Engineer: The target is a DUF2190 domain-containing protein.

Target sequence: MAVLQNSFSEDIPYGYAGMEADGELSNIITRTLEGDTACAFGRPVYRGTADKGVTLTVSAALMGFAIARKGLPVTSGRAADTFAPGDNVPIKERGKIWVTSAATTTDGAQVYVTSAGAVTSSSGGNTAATGWFFEDTLASAPGLVRIVRR

Starting minibinder sequence: GHERRYVLMKIDKNLNFVPGSQLLDEDGKPIAPINSMSEFASLLQDYRMKRQEAVKDENGEVRSIILVYERQ

Analyst: All structures and effects here come from computation, not experiment.

Engineer: What does K56N do? Binder K56 only grazes target A2.

Analyst: Predicted affinity decreases, and the mutant has no reliable docked position. So faint a contact doesn't explain that.

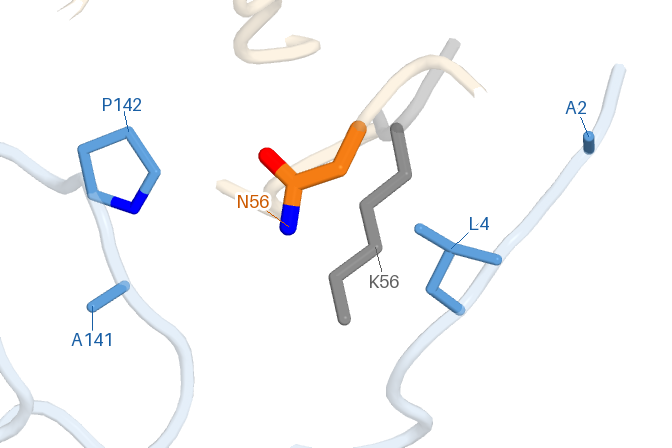
K56N near target A2, L4, A141 and P142, with the old side chain gray, the new one orange and target residues blue. Only one of the repeated predictions is pictured each time, with dashes for its possible hydrogen bonds; the description keeps to bonds found in a majority of the models.

Engineer: And F40L, where the binder's helix rests against target Y16?

Analyst: A large predicted gain, making this the parent sequence. L40 only brushes target G15, but binder F17 now meets target A80 and D81, and binder S36 hydrogen-bonds to D81. Some other contacts drop out. The smaller side chain may let the neighboring loops settle closer.

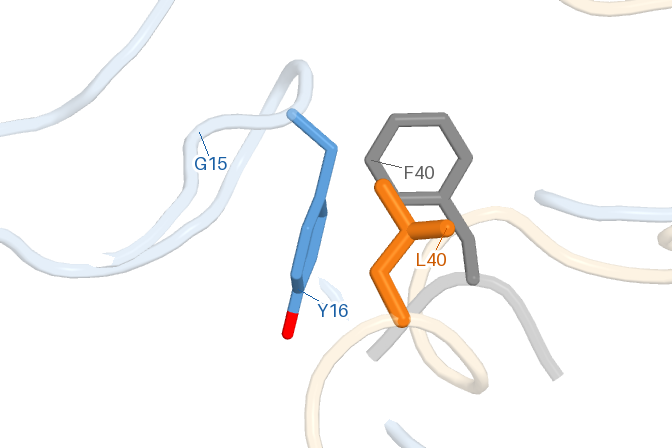
F40L beside target G15 and Y16.

Engineer: Q52S+Q72N? Binder Q52 lies against target G143 and L144, hydrogen-bonding to the L144 backbone, while binder Q72 skims target D11.

Analyst: Predicted affinity decreases sharply. S52 makes a backbone hydrogen bond with target N6 instead, and N72 has no lasting contact. Serine is probably too short to replace glutamine, though the mutations aren't separated.

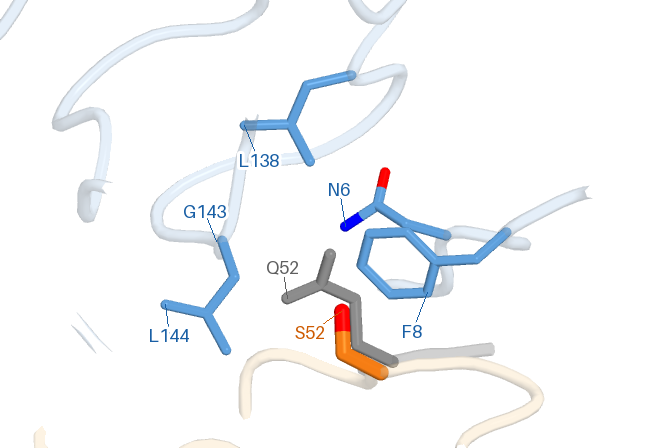
Q52S with target N6, G143 and L144.

Engineer: What about M49L+Q52A? Besides Q52, this changes binder M49, which pairs backbones with target I12 and touches I12 and W98.

Analyst: The predicted loss is large, with no trustworthy pose. Alanine cannot make glutamine's side-chain hydrogen bond, but leucine may share the blame.

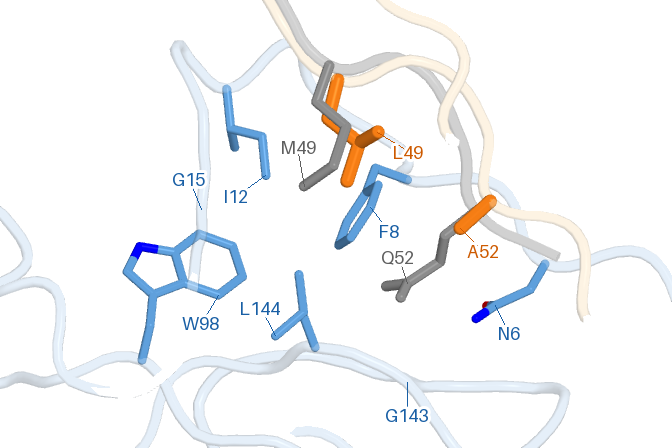
M49L+Q52A overlaid on the parent's pose, near target I12, W98 and L144.

Engineer: L15V+R48F? Binder L15 sits against target T100, A102 and P142, and binder R48 against target D11, I12 and P13.

Analyst: Predicted affinity decreases greatly. V15 keeps its partners, while F48 loses P13, and binder S36 loses its bond to target D81. Removing a positive charge beside acidic D11 may contribute.

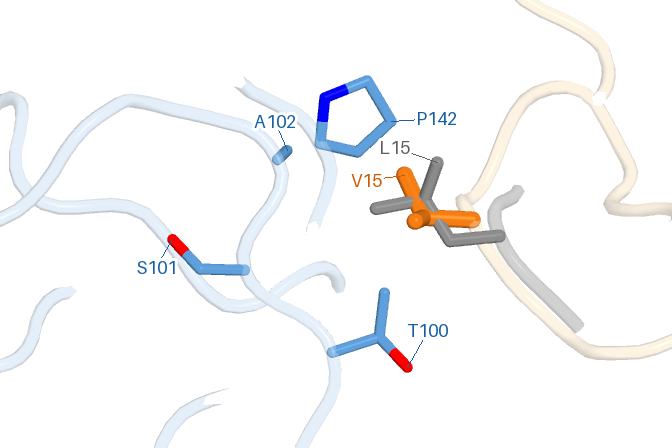
L15V against target T100, A102 and P142.

Engineer: How does R51Q+A54F fare? Binder R51 brushes target F8, and binder A54 brushes target A141 and P142.

Analyst: It brings a large predicted loss and no dependable placement. Phenylalanine might crowd that target loop, but these light contacts settle little.

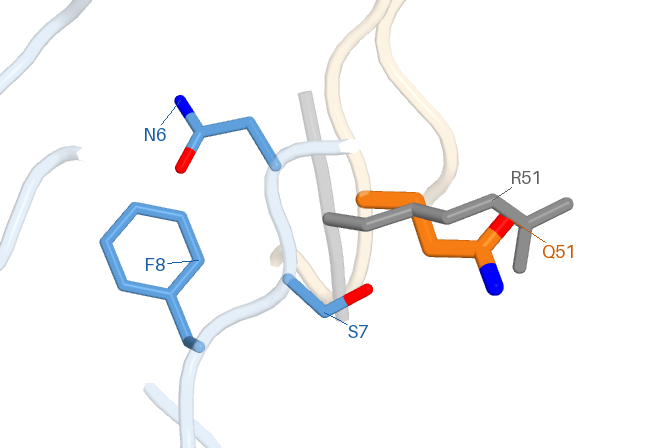
R51Q overlaid on the parent's pose, near target N6, S7 and F8.

Engineer: And Q52R alone, at the glutamine bonded to target L144?

Analyst: Predicted affinity decreases steeply, and the docking becomes uncertain. This isolates position 52: a longer, charged side chain apparently cannot reproduce glutamine's fit.

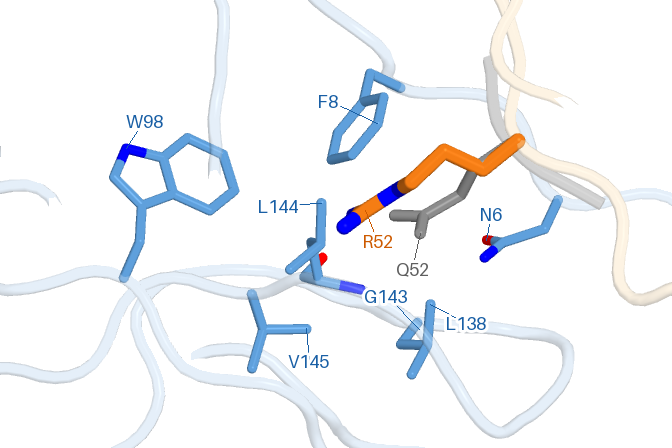
Q52R overlaid on the parent's pose, near target L138, G143 and L144.

Engineer: F17Y+S38E? Binder F17 touches target A80 and D81, and binder S38 touches target Y16.

Analyst: That gives a predicted loss. Y17 retains only D81, E38 shifts to target K70, and binder S36 loses its hydrogen bond to D81. Glutamate might suit the lysine, but it could also repel D81.

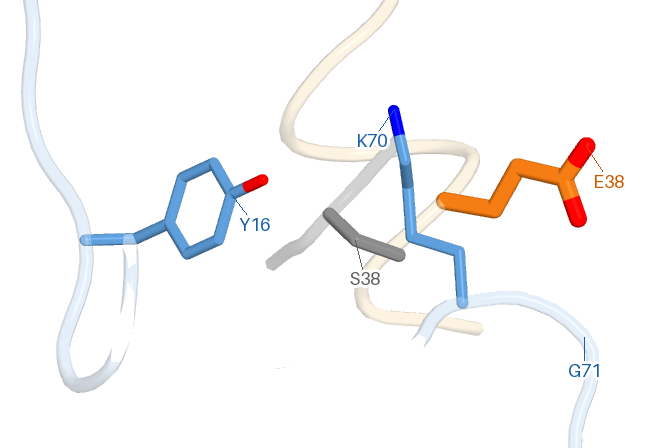
S38E beside target Y16 and K70.

Engineer: What if K50I+Q52R replaces both that glutamine and binder K50, which forms a salt bridge with target D11?

Analyst: Again the predicted loss is large, without a credible pose. Isoleucine cannot form the bridge, but Q52R does comparable harm alone, so its cost is unclear.

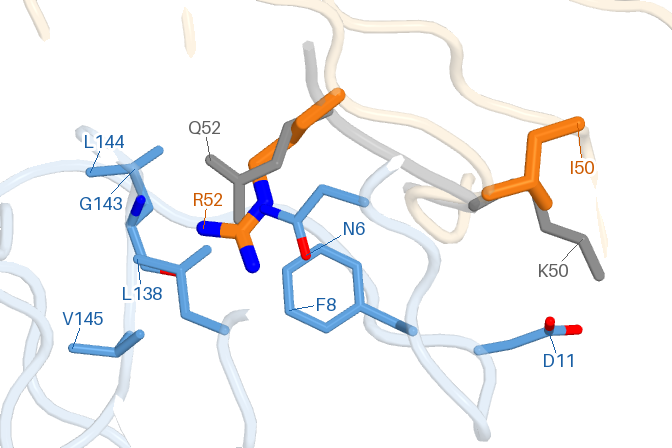
K50I+Q52R overlaid on the parent's pose, near target D11, G143 and L144.

Engineer: A41L+K50L changes the same bridging lysine, plus binder A41, which rests on target Y14. What happens?

Analyst: Predicted affinity decreases substantially, and the binder docks differently. L41 meets target Y16 and K70, while L50 finds no stable partner. Added bulk and the missing bridge are both plausible causes.

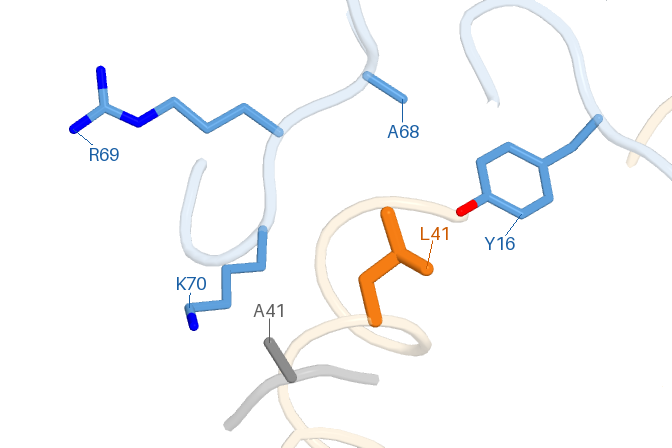
A41L near target Y16 and K70, with the old binder overlaid on the new pose.

Engineer: F17T+I66L? Binder F17 lies on target A80 and D81, and binder I66 makes no consistent target contact.

Analyst: Predicted affinity increases, so this becomes the parent sequence. T17 just reaches D81, and L66 stays off the interface. Binder L15 adds target S101 and A118, and binder M37 regains packing with D81. Either mutation could be helping the binder settle.

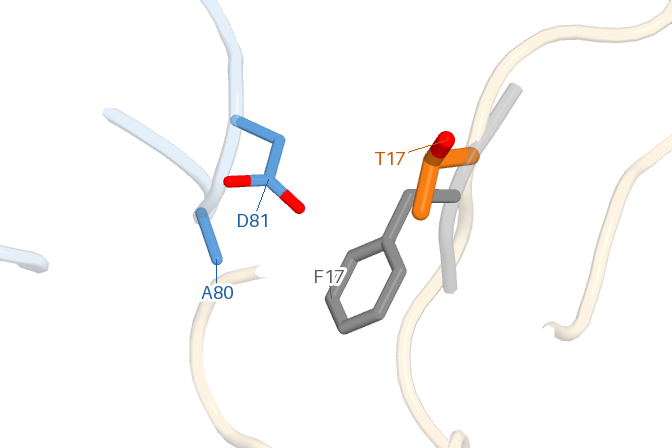
F17T beside target A80 and D81.

Engineer: Then L15F+A54M? Binder L15 now nestles among target T100, S101, A102, A118 and P142, and binder A54 touches P142.

Analyst: The result is a predicted loss. F15 gives up S101 and A118, and M54 moves to target S140 and A141. Both side chains may be too bulky to sit as before.

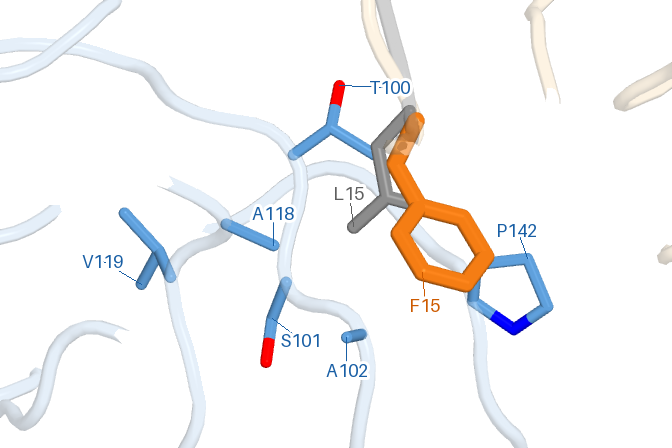
L15F among target T100, S101, A102, A118 and P142.

Engineer: What does A41I do by itself, at the alanine facing target Y14?

Analyst: Predicted affinity decreases markedly. I41 contacts target Y16 instead, and binder Y69 also loses Y14. Together with the leucine mutant, this suggests there is room only for something small.

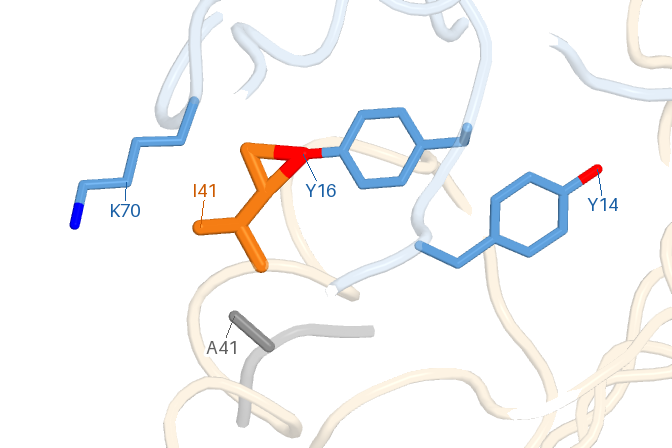
A41I near target Y14, Y16 and K70.

Engineer: S38V+M49A? Binder S38 touches target Y16 and K70, while binder M49 now only skims target I12, P13 and G15.

Analyst: This is a predicted gain and the new parent sequence. V38 adds target F41, and A49 packs against I12 and restores the backbone hydrogen bond to it. Valine plausibly suits the aromatic patch and alanine may ease backbone pairing, but neither is tested alone.

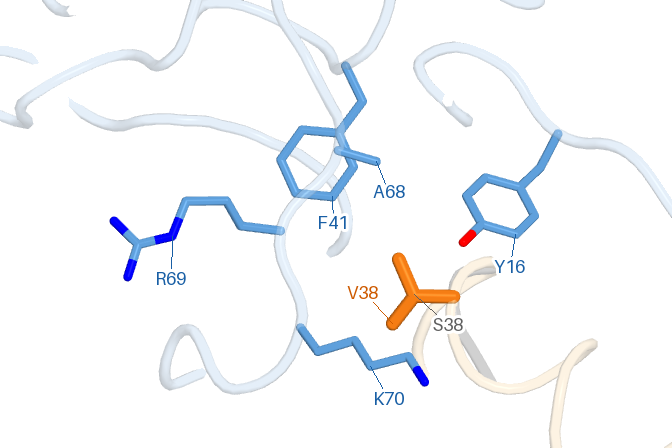
S38V against target Y16, F41 and K70.

Engineer: How about L67P+Y69H? On one binder strand, L67 contacts target L144 and Y69 contacts target Y14.

Analyst: A large predicted loss follows, with no convincing complex. Proline lacks a backbone NH and probably disrupts the strand, while histidine offers a smaller, more polar ring.

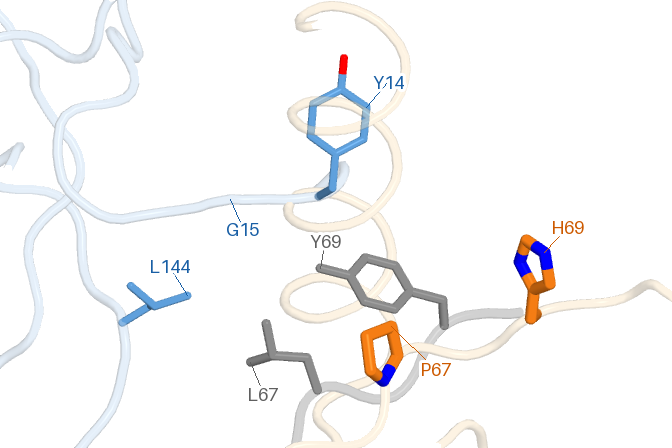
L67P+Y69H overlaid on the parent's pose, near target Y14 and L144.

Engineer: L40I+Y69E? Binder L40 lies against target Y14 and Y16, and binder Y69 shares Y14.

Analyst: Predicted affinity decreases sharply, and no pose is reliable. Glutamate trades an aromatic contact for a charge, and isoleucine's branching may fit the helix less well.

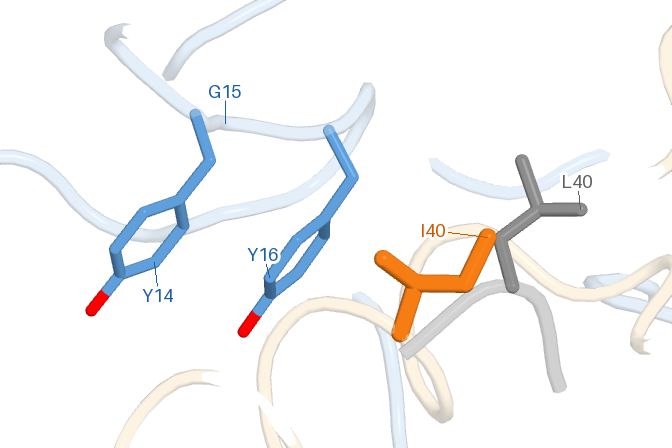
L40I near target Y14, G15 and Y16.

Engineer: And N35V, where a binder loop grazes target A80?

Analyst: Predicted affinity is essentially unchanged, so the parent stays. V35 only lightly touches target V74 and A80, probably burying too little surface to matter.

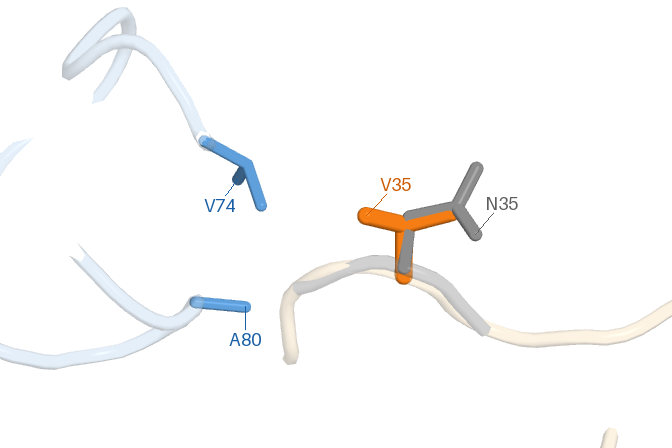
N35V near target V74 and A80.

Engineer: V38A+A49L? Binder V38 covers target Y16, F41 and K70, and binder A49 pairs with target I12.

Analyst: The predicted loss is large. A38 no longer reaches F41. L49 keeps the backbone bond but turns from packing on I12 to target F8. Either change could loosen the fit.

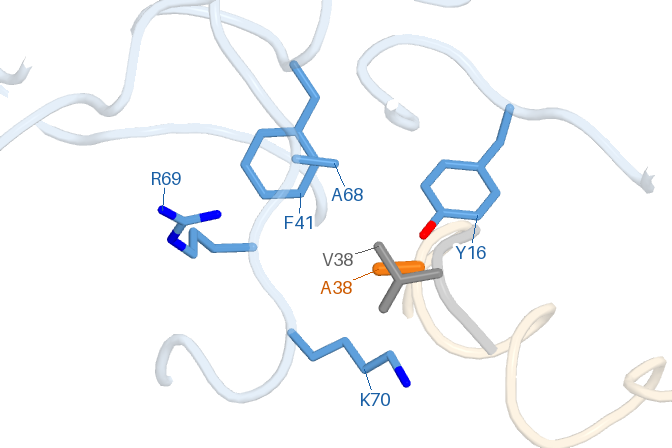
V38A beside target Y16, F41 and K70.

Engineer: What about L44N+A49S? Binder L44 has no persistent target contact, and A49 holds target I12.

Analyst: Predicted affinity decreases. N44 remains away from the target. S49 leaves I12 for target P13 and Y14, hydrogen-bonding to the Y14 backbone, and binder Y69 loses Y14. The hydroxyl may favor a competing arrangement, though L44N could also matter.

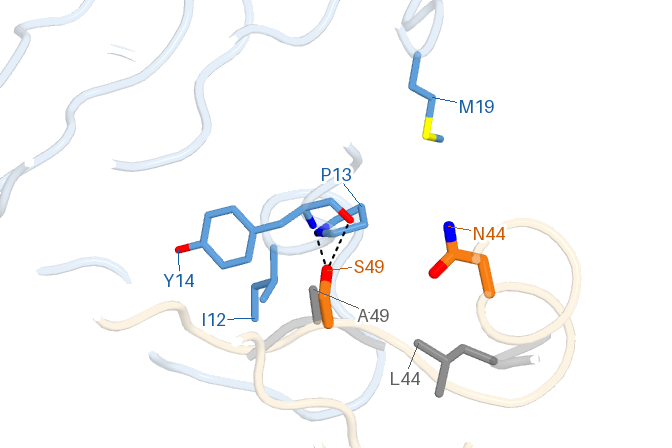
L44N+A49S near target I12, P13 and Y14.

Engineer: Which design comes out best overall?

Analyst: The one carrying F17T+S38V+L40 in its contact region does, with the full set of mutations being F17T+S38V+F40L+M49A+I66L. It shows a large predicted gain over the start, and its modelled interface is confident.

Final sequence: GHERRYVLMKIDKNLNTVPGSQLLDEDGKPIAPINSMVELASLLQDYRAKRQEAVKDENGEVRSILLVYERQ

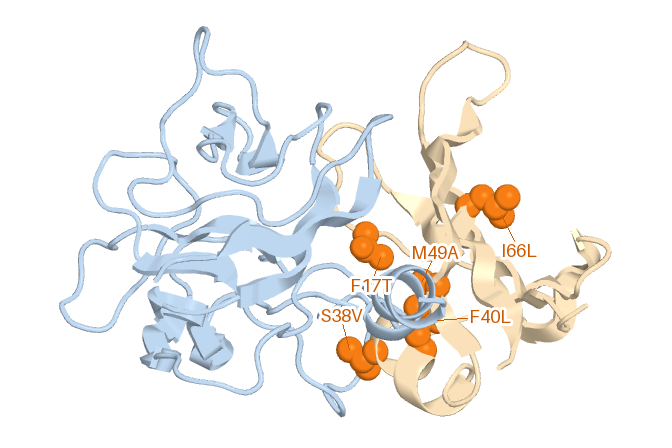
The final complex, with the target pale blue, the binder pale orange and the mutated side chains as orange spheres.

Engineer: So what does this target want from a binder?

Analyst: Around target Y14, Y16 and F41, the predictions favor modest nonpolar side chains on the binder's helix: M37, V38, L40 and a small A41, with binder Y69 against Y14. Binder S36 and the M37 backbone hydrogen-bond to target D81, with a compact T17 nearby.

Along the binder's strand, they favor alanine at 49, pairing with target I12, and glutamine at 52, bonding to the target L144 backbone. Binder M9 and L67 give L144 nonpolar cover, binder A54, V62 and I65 meet target P142, and binder L15 fits between P142 and target T100, S101, A102 and A118.

The clearest things to avoid, supported by single mutations, are phenylalanine at binder position 40, isoleucine at 41, arginine at 52 and asparagine at 56. Paired mutations argue more tentatively against resizing L15, enlarging A54, putting leucine or serine at 49, placing proline at 67 or replacing Y69.